The target is Cystatin-F from Dipodomys: MWLAKVLLAFFCLASSTCGNLTPDFCSQVLNSDLKPEFPKLIRTNDAGVLKAARHSAQKFNNCTNDLFLFKEFRVSKALVQMQGLKYMLMLEVSRTTCKKNSSPPLDSCNFQTSPTLKWVLNCYSEVWDVPWLQSFEVPVLYCH

The starting design is a 64-residue minibinder: QEEKKELEEILEIMKEFLEFFLEALKNGSFFFNFDEKELKKHIFKFEKIVEIFKQFLKFQHEHQ

In silico complex, binder last:
């Protein structure tokens, strides 16, 4: 229901504006002007992607109250925008054996293997590289 | 040819992102740092990008 309503709104907007926007807008898109405004492919094992995945897991831990820390398990899809400053990730985060209240570094944490404690969540995140602060920000994260 | 293949791959990934988002809304997923206004902006931005790519690919198919 929600999806159908949103798609119909976009379709109607596109149809109603085709005459005014379509020739110039479509020509620019057809001429492969992808670089500044459109996402680009990036390898899921790229060093920047792996850093962004770690920060996504850190954000998950900061916003949840599980007994154990979660850690990035796998990045399944990755795109970049804004000339490499913005990452768009589909990833899995998985519960570790490290207790959250001891605050150990995630690099030292092994994943849970017990069937009763193992928990893997699928997440989407957007991660911004903020190089003037030498930090990453995670303004978008949702998991299920 | 190579650019068209890349655009199709990007479109497919963007559609997967949108589908995951919509499934997350339906199933009561964990959403962090979102109020409703920012969430609606996020939806609109993704759907606009996907629609533009769909029109671009549709146009190329019709003019092969």

All structures and binding outcomes here are computed predictions, not measurements.

## Variant 1

Problem: What does Glu6Lys/Glu9Asp/Phe20Lys/Glu23Asp do in the binder's first helix?

Solution: Predicted affinity decreases sharply, and no reliable pose emerges. In the baseline, Glu6 and Glu9 touch target Leu41, Glu23 touches target His144, and Phe20 lies against target Met90, Tyr124, Tyr142 and their neighbours. Putting a charge on that largely nonpolar patch is the likeliest cost.

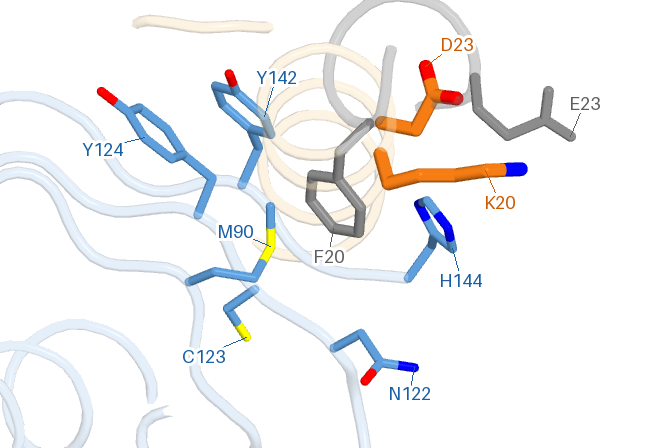
Phe20Lys/Glu23Asp near target Met90, Tyr124, Tyr142 and His144, with old side chains gray, new ones orange and target residues blue. In every panel, a dashed line is a polar contact in that particular model; only those that persist from model to model count as bonds in the text.

## Variant 2

Problem: How does Glu9Phe/Phe21Arg/Ser29Lys/His42Pro fare?

Solution: The predicted loss is large, leaving the pose uncertain. Arginine removes the aromatic ring resting on target Tyr142. Proline replaces a histidine that touches target Val140 and may also distort the binder's second helix.

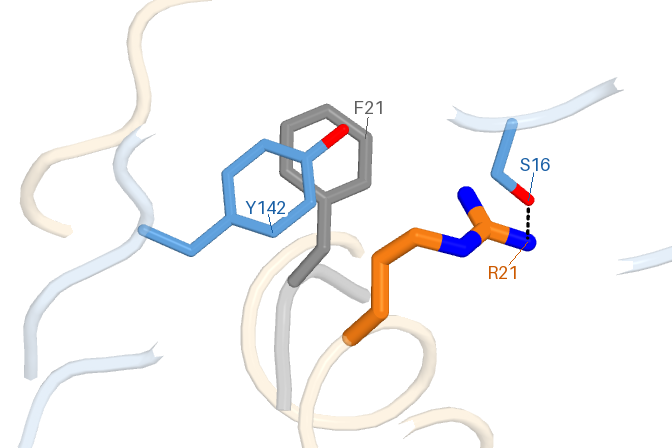
Phe21Arg with target Ser16 and Tyr142.

## Variant 3

Problem: Does Leu7Lys/Leu25Met/Phe30Arg/Gln60Met help?

Solution: Predicted affinity decreases. The binder shifts, and Lys7 reaches target Phe38, while Phe53 leaves that residue and Phe32 leaves target Cys63. Loop position 30 only grazes the target before and after, and positions 25 and 60 make no lasting contact, so the effect may be indirect.

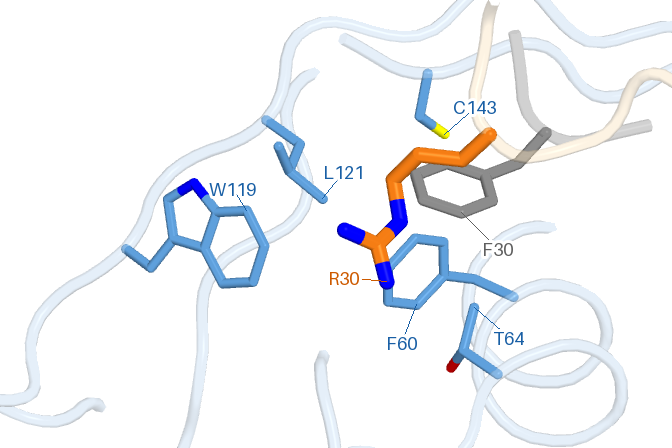
Phe30Arg with target Phe60, Trp119, Leu121 and Cys143.

## Variant 4

Problem: What follows from Ile13Tyr/Met14Ile/Glu47Pro/Glu51Thr, spread over both helices?

Solution: A large predicted loss follows, with no dependable pose. Ile13 and Met14 both cover target Leu79 in the baseline, and the new shapes may fit poorly there. Positions 47 and 51 lie off the interface, but proline could disrupt their helix.

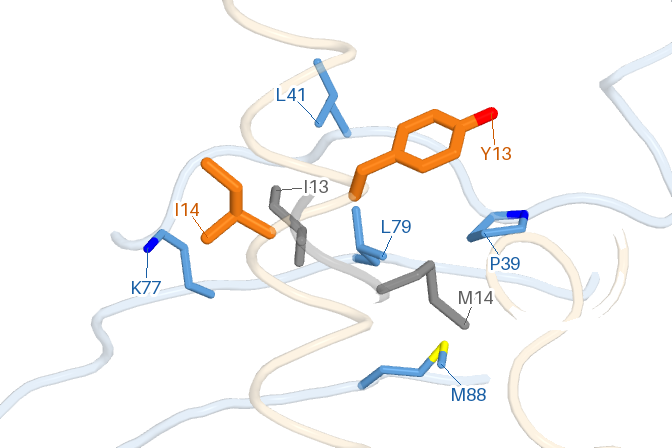
Ile13Tyr/Met14Ile near target Lys77, Leu79 and Met88.

## Variant 5

Problem: How much does one added hydroxyl, Phe17Tyr, matter?

Solution: Predicted affinity falls steeply, and the binder cannot be placed with confidence. Phe17 sits among target Lys77, Leu79, Met88, Met90 and Tyr124. This mostly hydrophobic site probably lacks either room or a hydrogen-bond partner for the hydroxyl.

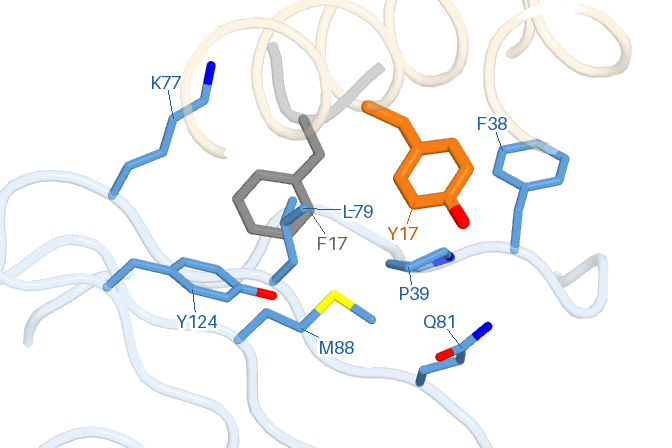
Phe17Tyr with target Lys77, Leu79, Met88 and Tyr124.

## Variant 6

Problem: What is the effect of Ile10Phe/Glu16Asn/Phe31Ser/Phe32Tyr?

Solution: The predicted loss is severe, and no pose is trustworthy. Ile10 fits against target Pro39, Lys40, Leu41 and Leu79, where a ring may be too bulky. Asn16 cannot keep the salt bridge to target Lys77, and the loop becomes more polar. Any of these could contribute.

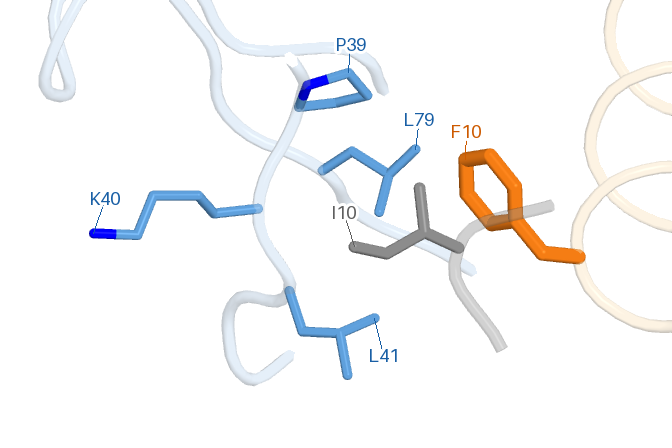
Ile10Phe with target Pro39, Lys40, Leu41 and Leu79.

## Variant 7

Problem: Where does Phe32Gln/Asp35Asn/Phe53Leu lead?

Solution: Predicted affinity increases, making this the baseline. Gln32 gives up phenylalanine's contacts with target Phe60, Cys63, Thr64 and Leu141. As the pose shifts, however, Phe31 takes over Cys63 and Leu141, and Phe30 reaches target Leu121, so neighbouring rings seem to compensate. Leu53 keeps target Phe38 but loses Pro39, while position 35 remains off the interface.

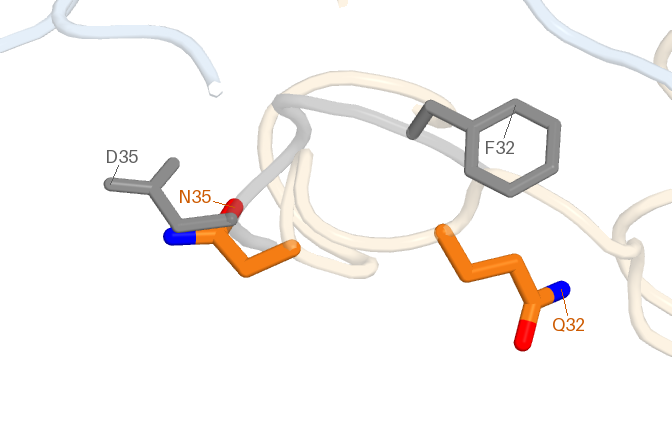
Phe32Gln/Asp35Asn in the binder's loop.

## Variant 8

Problem: How does the new baseline respond to Glu6Ala/Ile13Tyr/Glu16Asp/Ile52His?

Solution: Predicted affinity drops heavily, without a credible pose. All four original side chains touch the target, at Leu41, Lys77, Leu79 or Phe38. Tyr13 appears in a second large loss and may crowd target Lys77 and Leu79, though it is never tested alone.

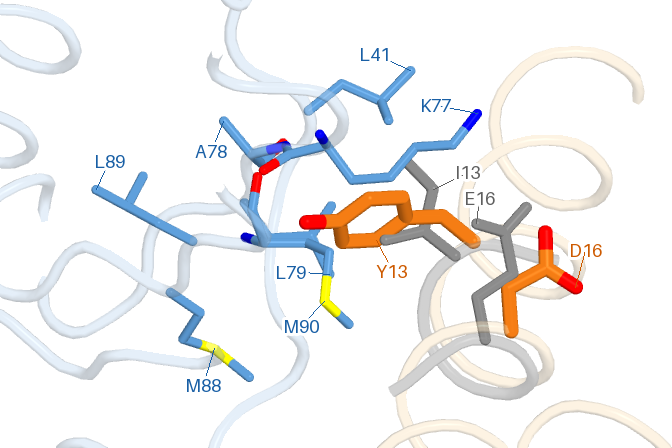
Ile13Tyr/Glu16Asp near target Lys77 and Leu79.

## Variant 9

Problem: What happens with Met14Lys/Phe21Ile/Glu38Arg?

Solution: There is a large predicted loss. Lys14 still touches target Pro39 and Leu79, and Ile21 still touches target Tyr124 and Tyr142, but a charge and a smaller side chain probably suit these surfaces less well. Arg38 makes no steady contact, and His42 loses its hydrogen bond to target Glu126.

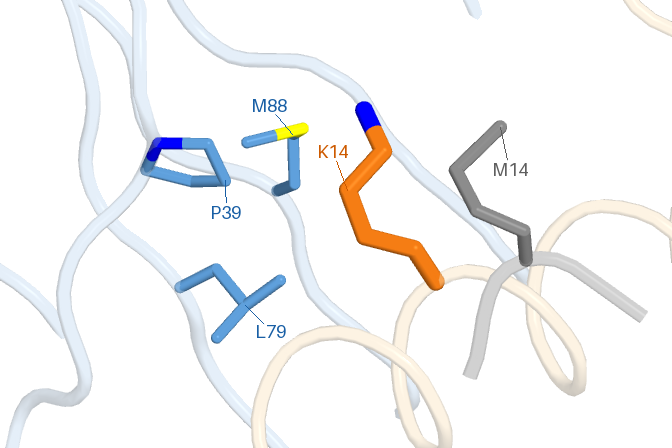
Met14Lys with target Pro39, Leu79 and Met88.

## Variant 10

Problem: Does Ala24Gln, late in the first helix, make a difference?

Solution: Predicted affinity is essentially unchanged, so the baseline stays. Glutamine forms a hydrogen bond to target His144, which alanine only brushes. Meanwhile Glu23 loses His144 and Phe56 loses target Phe38, perhaps cancelling the benefit.

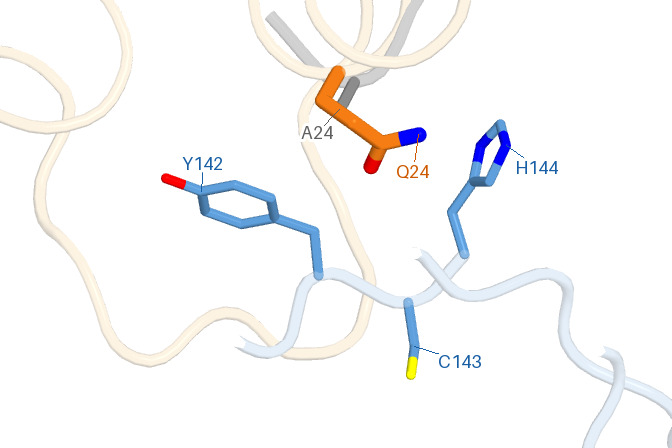
Ala24Gln with target Tyr142, Cys143 and His144.

## Variant 11

Problem: What comes of Glu9Asn/Ile13Leu/Phe21Thr?

Solution: Predicted affinity decreases greatly, and the pose is unresolved. Positions 9 and 13 normally meet target Leu41, Lys77 and Leu79. The stronger suspect is small, polar Thr21, which replaces a ring lying against target Tyr124 and Tyr142.

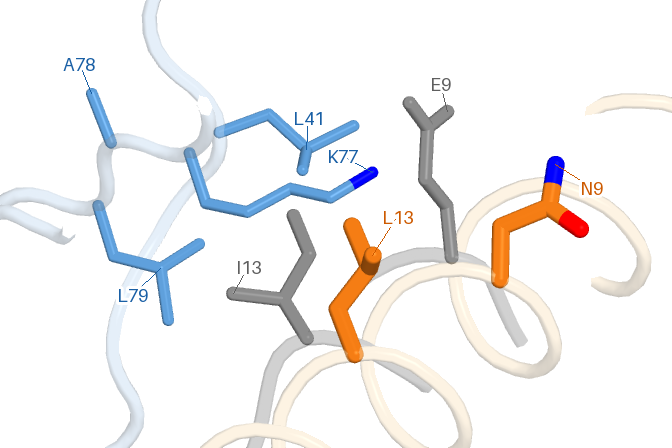
Glu9Asn/Ile13Leu near target Leu41, Lys77 and Leu79.

## Variant 12

Problem: How does Glu16Asp/Glu23Phe/Asn33Lys/Phe56Asp compare?

Solution: Predicted affinity holds about level, and the baseline is retained. Asp16 preserves the salt bridge to target Lys77, suggesting that either acid serves. Phe23 still touches target His144, position 33 stays clear of the target, and Asp56 largely withdraws from target Phe38.

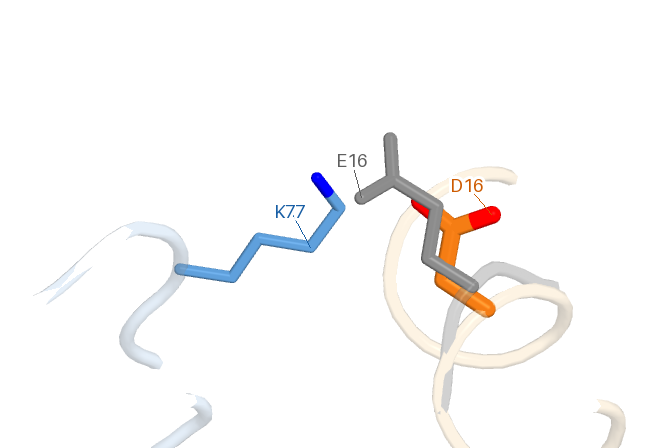
Glu16Asp with target Lys77.

## Variant 13

Problem: What does Ile13Met do alone?

Solution: There is no appreciable predicted change, so Ile13 stays. Methionine covers the same target residues, Lys77 and Leu79, and its flexible nonpolar chain apparently fits about as well.

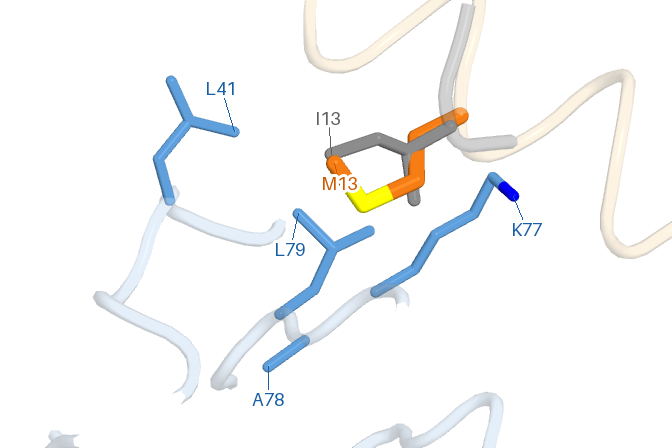
Ile13Met with target Leu41, Lys77 and Leu79.

## Variant 14

Problem: What about Ile52Asp in the second helix?

Solution: It brings a predicted gain and becomes the baseline. Aspartate touches target Phe38, as isoleucine does. Phe56 adds target Lys35 and Pro36, while Phe30 loses target Trp119 and Leu121. An acid is no obvious partner for an aromatic ring, and these contacts do not clearly explain the gain.

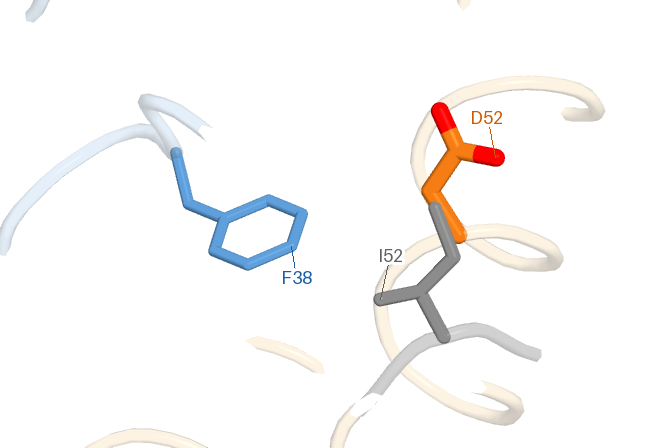
Ile52Asp with target Phe38.

## Variant 15

Problem: What results from Met14Leu/Ala24Thr/Ile49Met/Phe56Tyr?

Solution: Predicted affinity increases, and all four replacements carry forward. Thr24 lies against target Tyr142 and hydrogen-bonds to His144, while Met49 firms up a marginal contact with target Pro39. Leu14 keeps target Leu79 but loses Met88, and Tyr56 retains target Lys35, Pro36 and Phe38. Ser29 also gains a hydrogen bond to the backbone of target Cys143. No single replacement can take the credit.

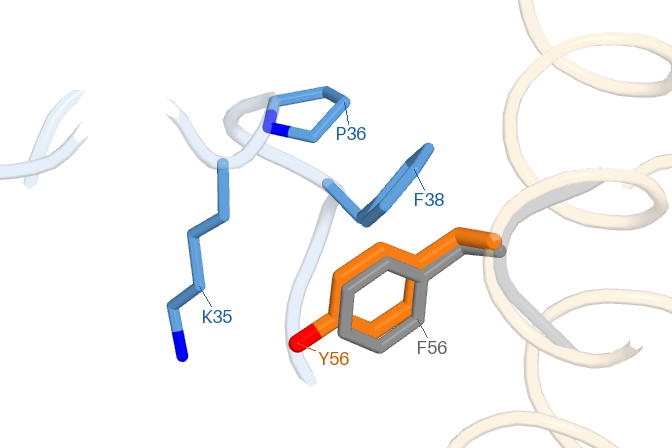
Phe56Tyr with target Lys35, Pro36 and Phe38.

## Variant 16

Problem: How does Ile10Ala/Phe20Tyr/Asn35Thr/Leu39Phe perform?

Solution: Predicted affinity decreases, so the baseline stands. Tyr20 keeps its packing and adds hydrogen bonds to target His144 and the backbones of Asn122 and Tyr142. Phe39 still meets target Tyr142, and Thr35 makes no steady contact. Ala10, however, scarcely reaches target Pro39, Leu41 and Leu79, and that lost packing may outweigh the new bonds.

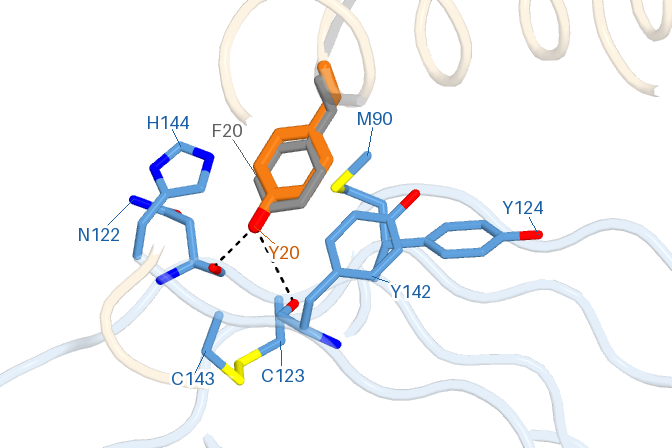
Phe20Tyr with target Asn122, Tyr124, Tyr142 and His144.

## What the predictions favor

The best design is variant 15, which includes the replacements from variants 7 and 14 and shows a large predicted gain over the start: QEEKKELEEILEILKEFLEFFLETLKNGSFFQNFNEKELKKHIFKFEKMVEDLKQYLKFQHEHQ

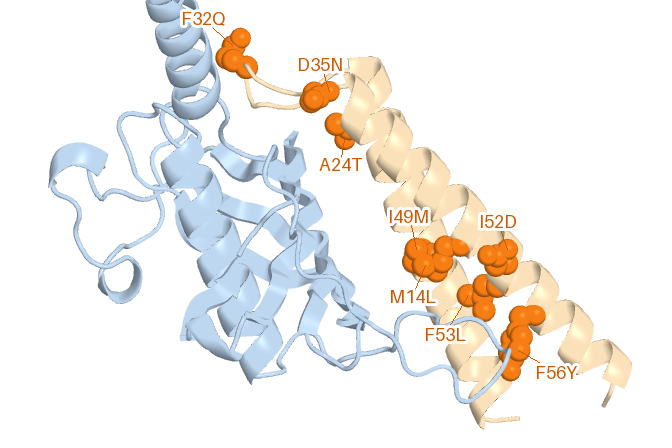
The final complex, with the target pale blue, the binder pale orange and side chains that differ from the start as orange spheres.

The predictions favor a hydrophobic helix face laid across the target's strands. Binder Phe17 sits against target Leu79, Met88, Met90 and Tyr124, and Phe20 and Phe21 cover target Tyr124 and Tyr142. Medium-sized aliphatic side chains suit the area around target Leu79: isoleucine at binder position 10, isoleucine or methionine at 13, and leucine or methionine at 14.

Around this core, the favored design places an acid at 16 beside target Lys77 and threonine at 24 beside target His144. Loop residues Phe30 and Phe31 cover target Phe60, Thr64 and Cys143. On the second helix, Met49 meets target Pro39, while Asp52, Leu53 and Tyr56 surround target Phe38.

The clearest thing to avoid is tyrosine at 17. Evidence from combined replacements also argues against charges at 14 or 20, removing the ring at 21, shrinking or enlarging Ile10, tyrosine at 13, and proline in the second helix. Extra hydrogen bonds do not by themselves ensure a predicted gain, so preserving the hydrophobic packing comes first.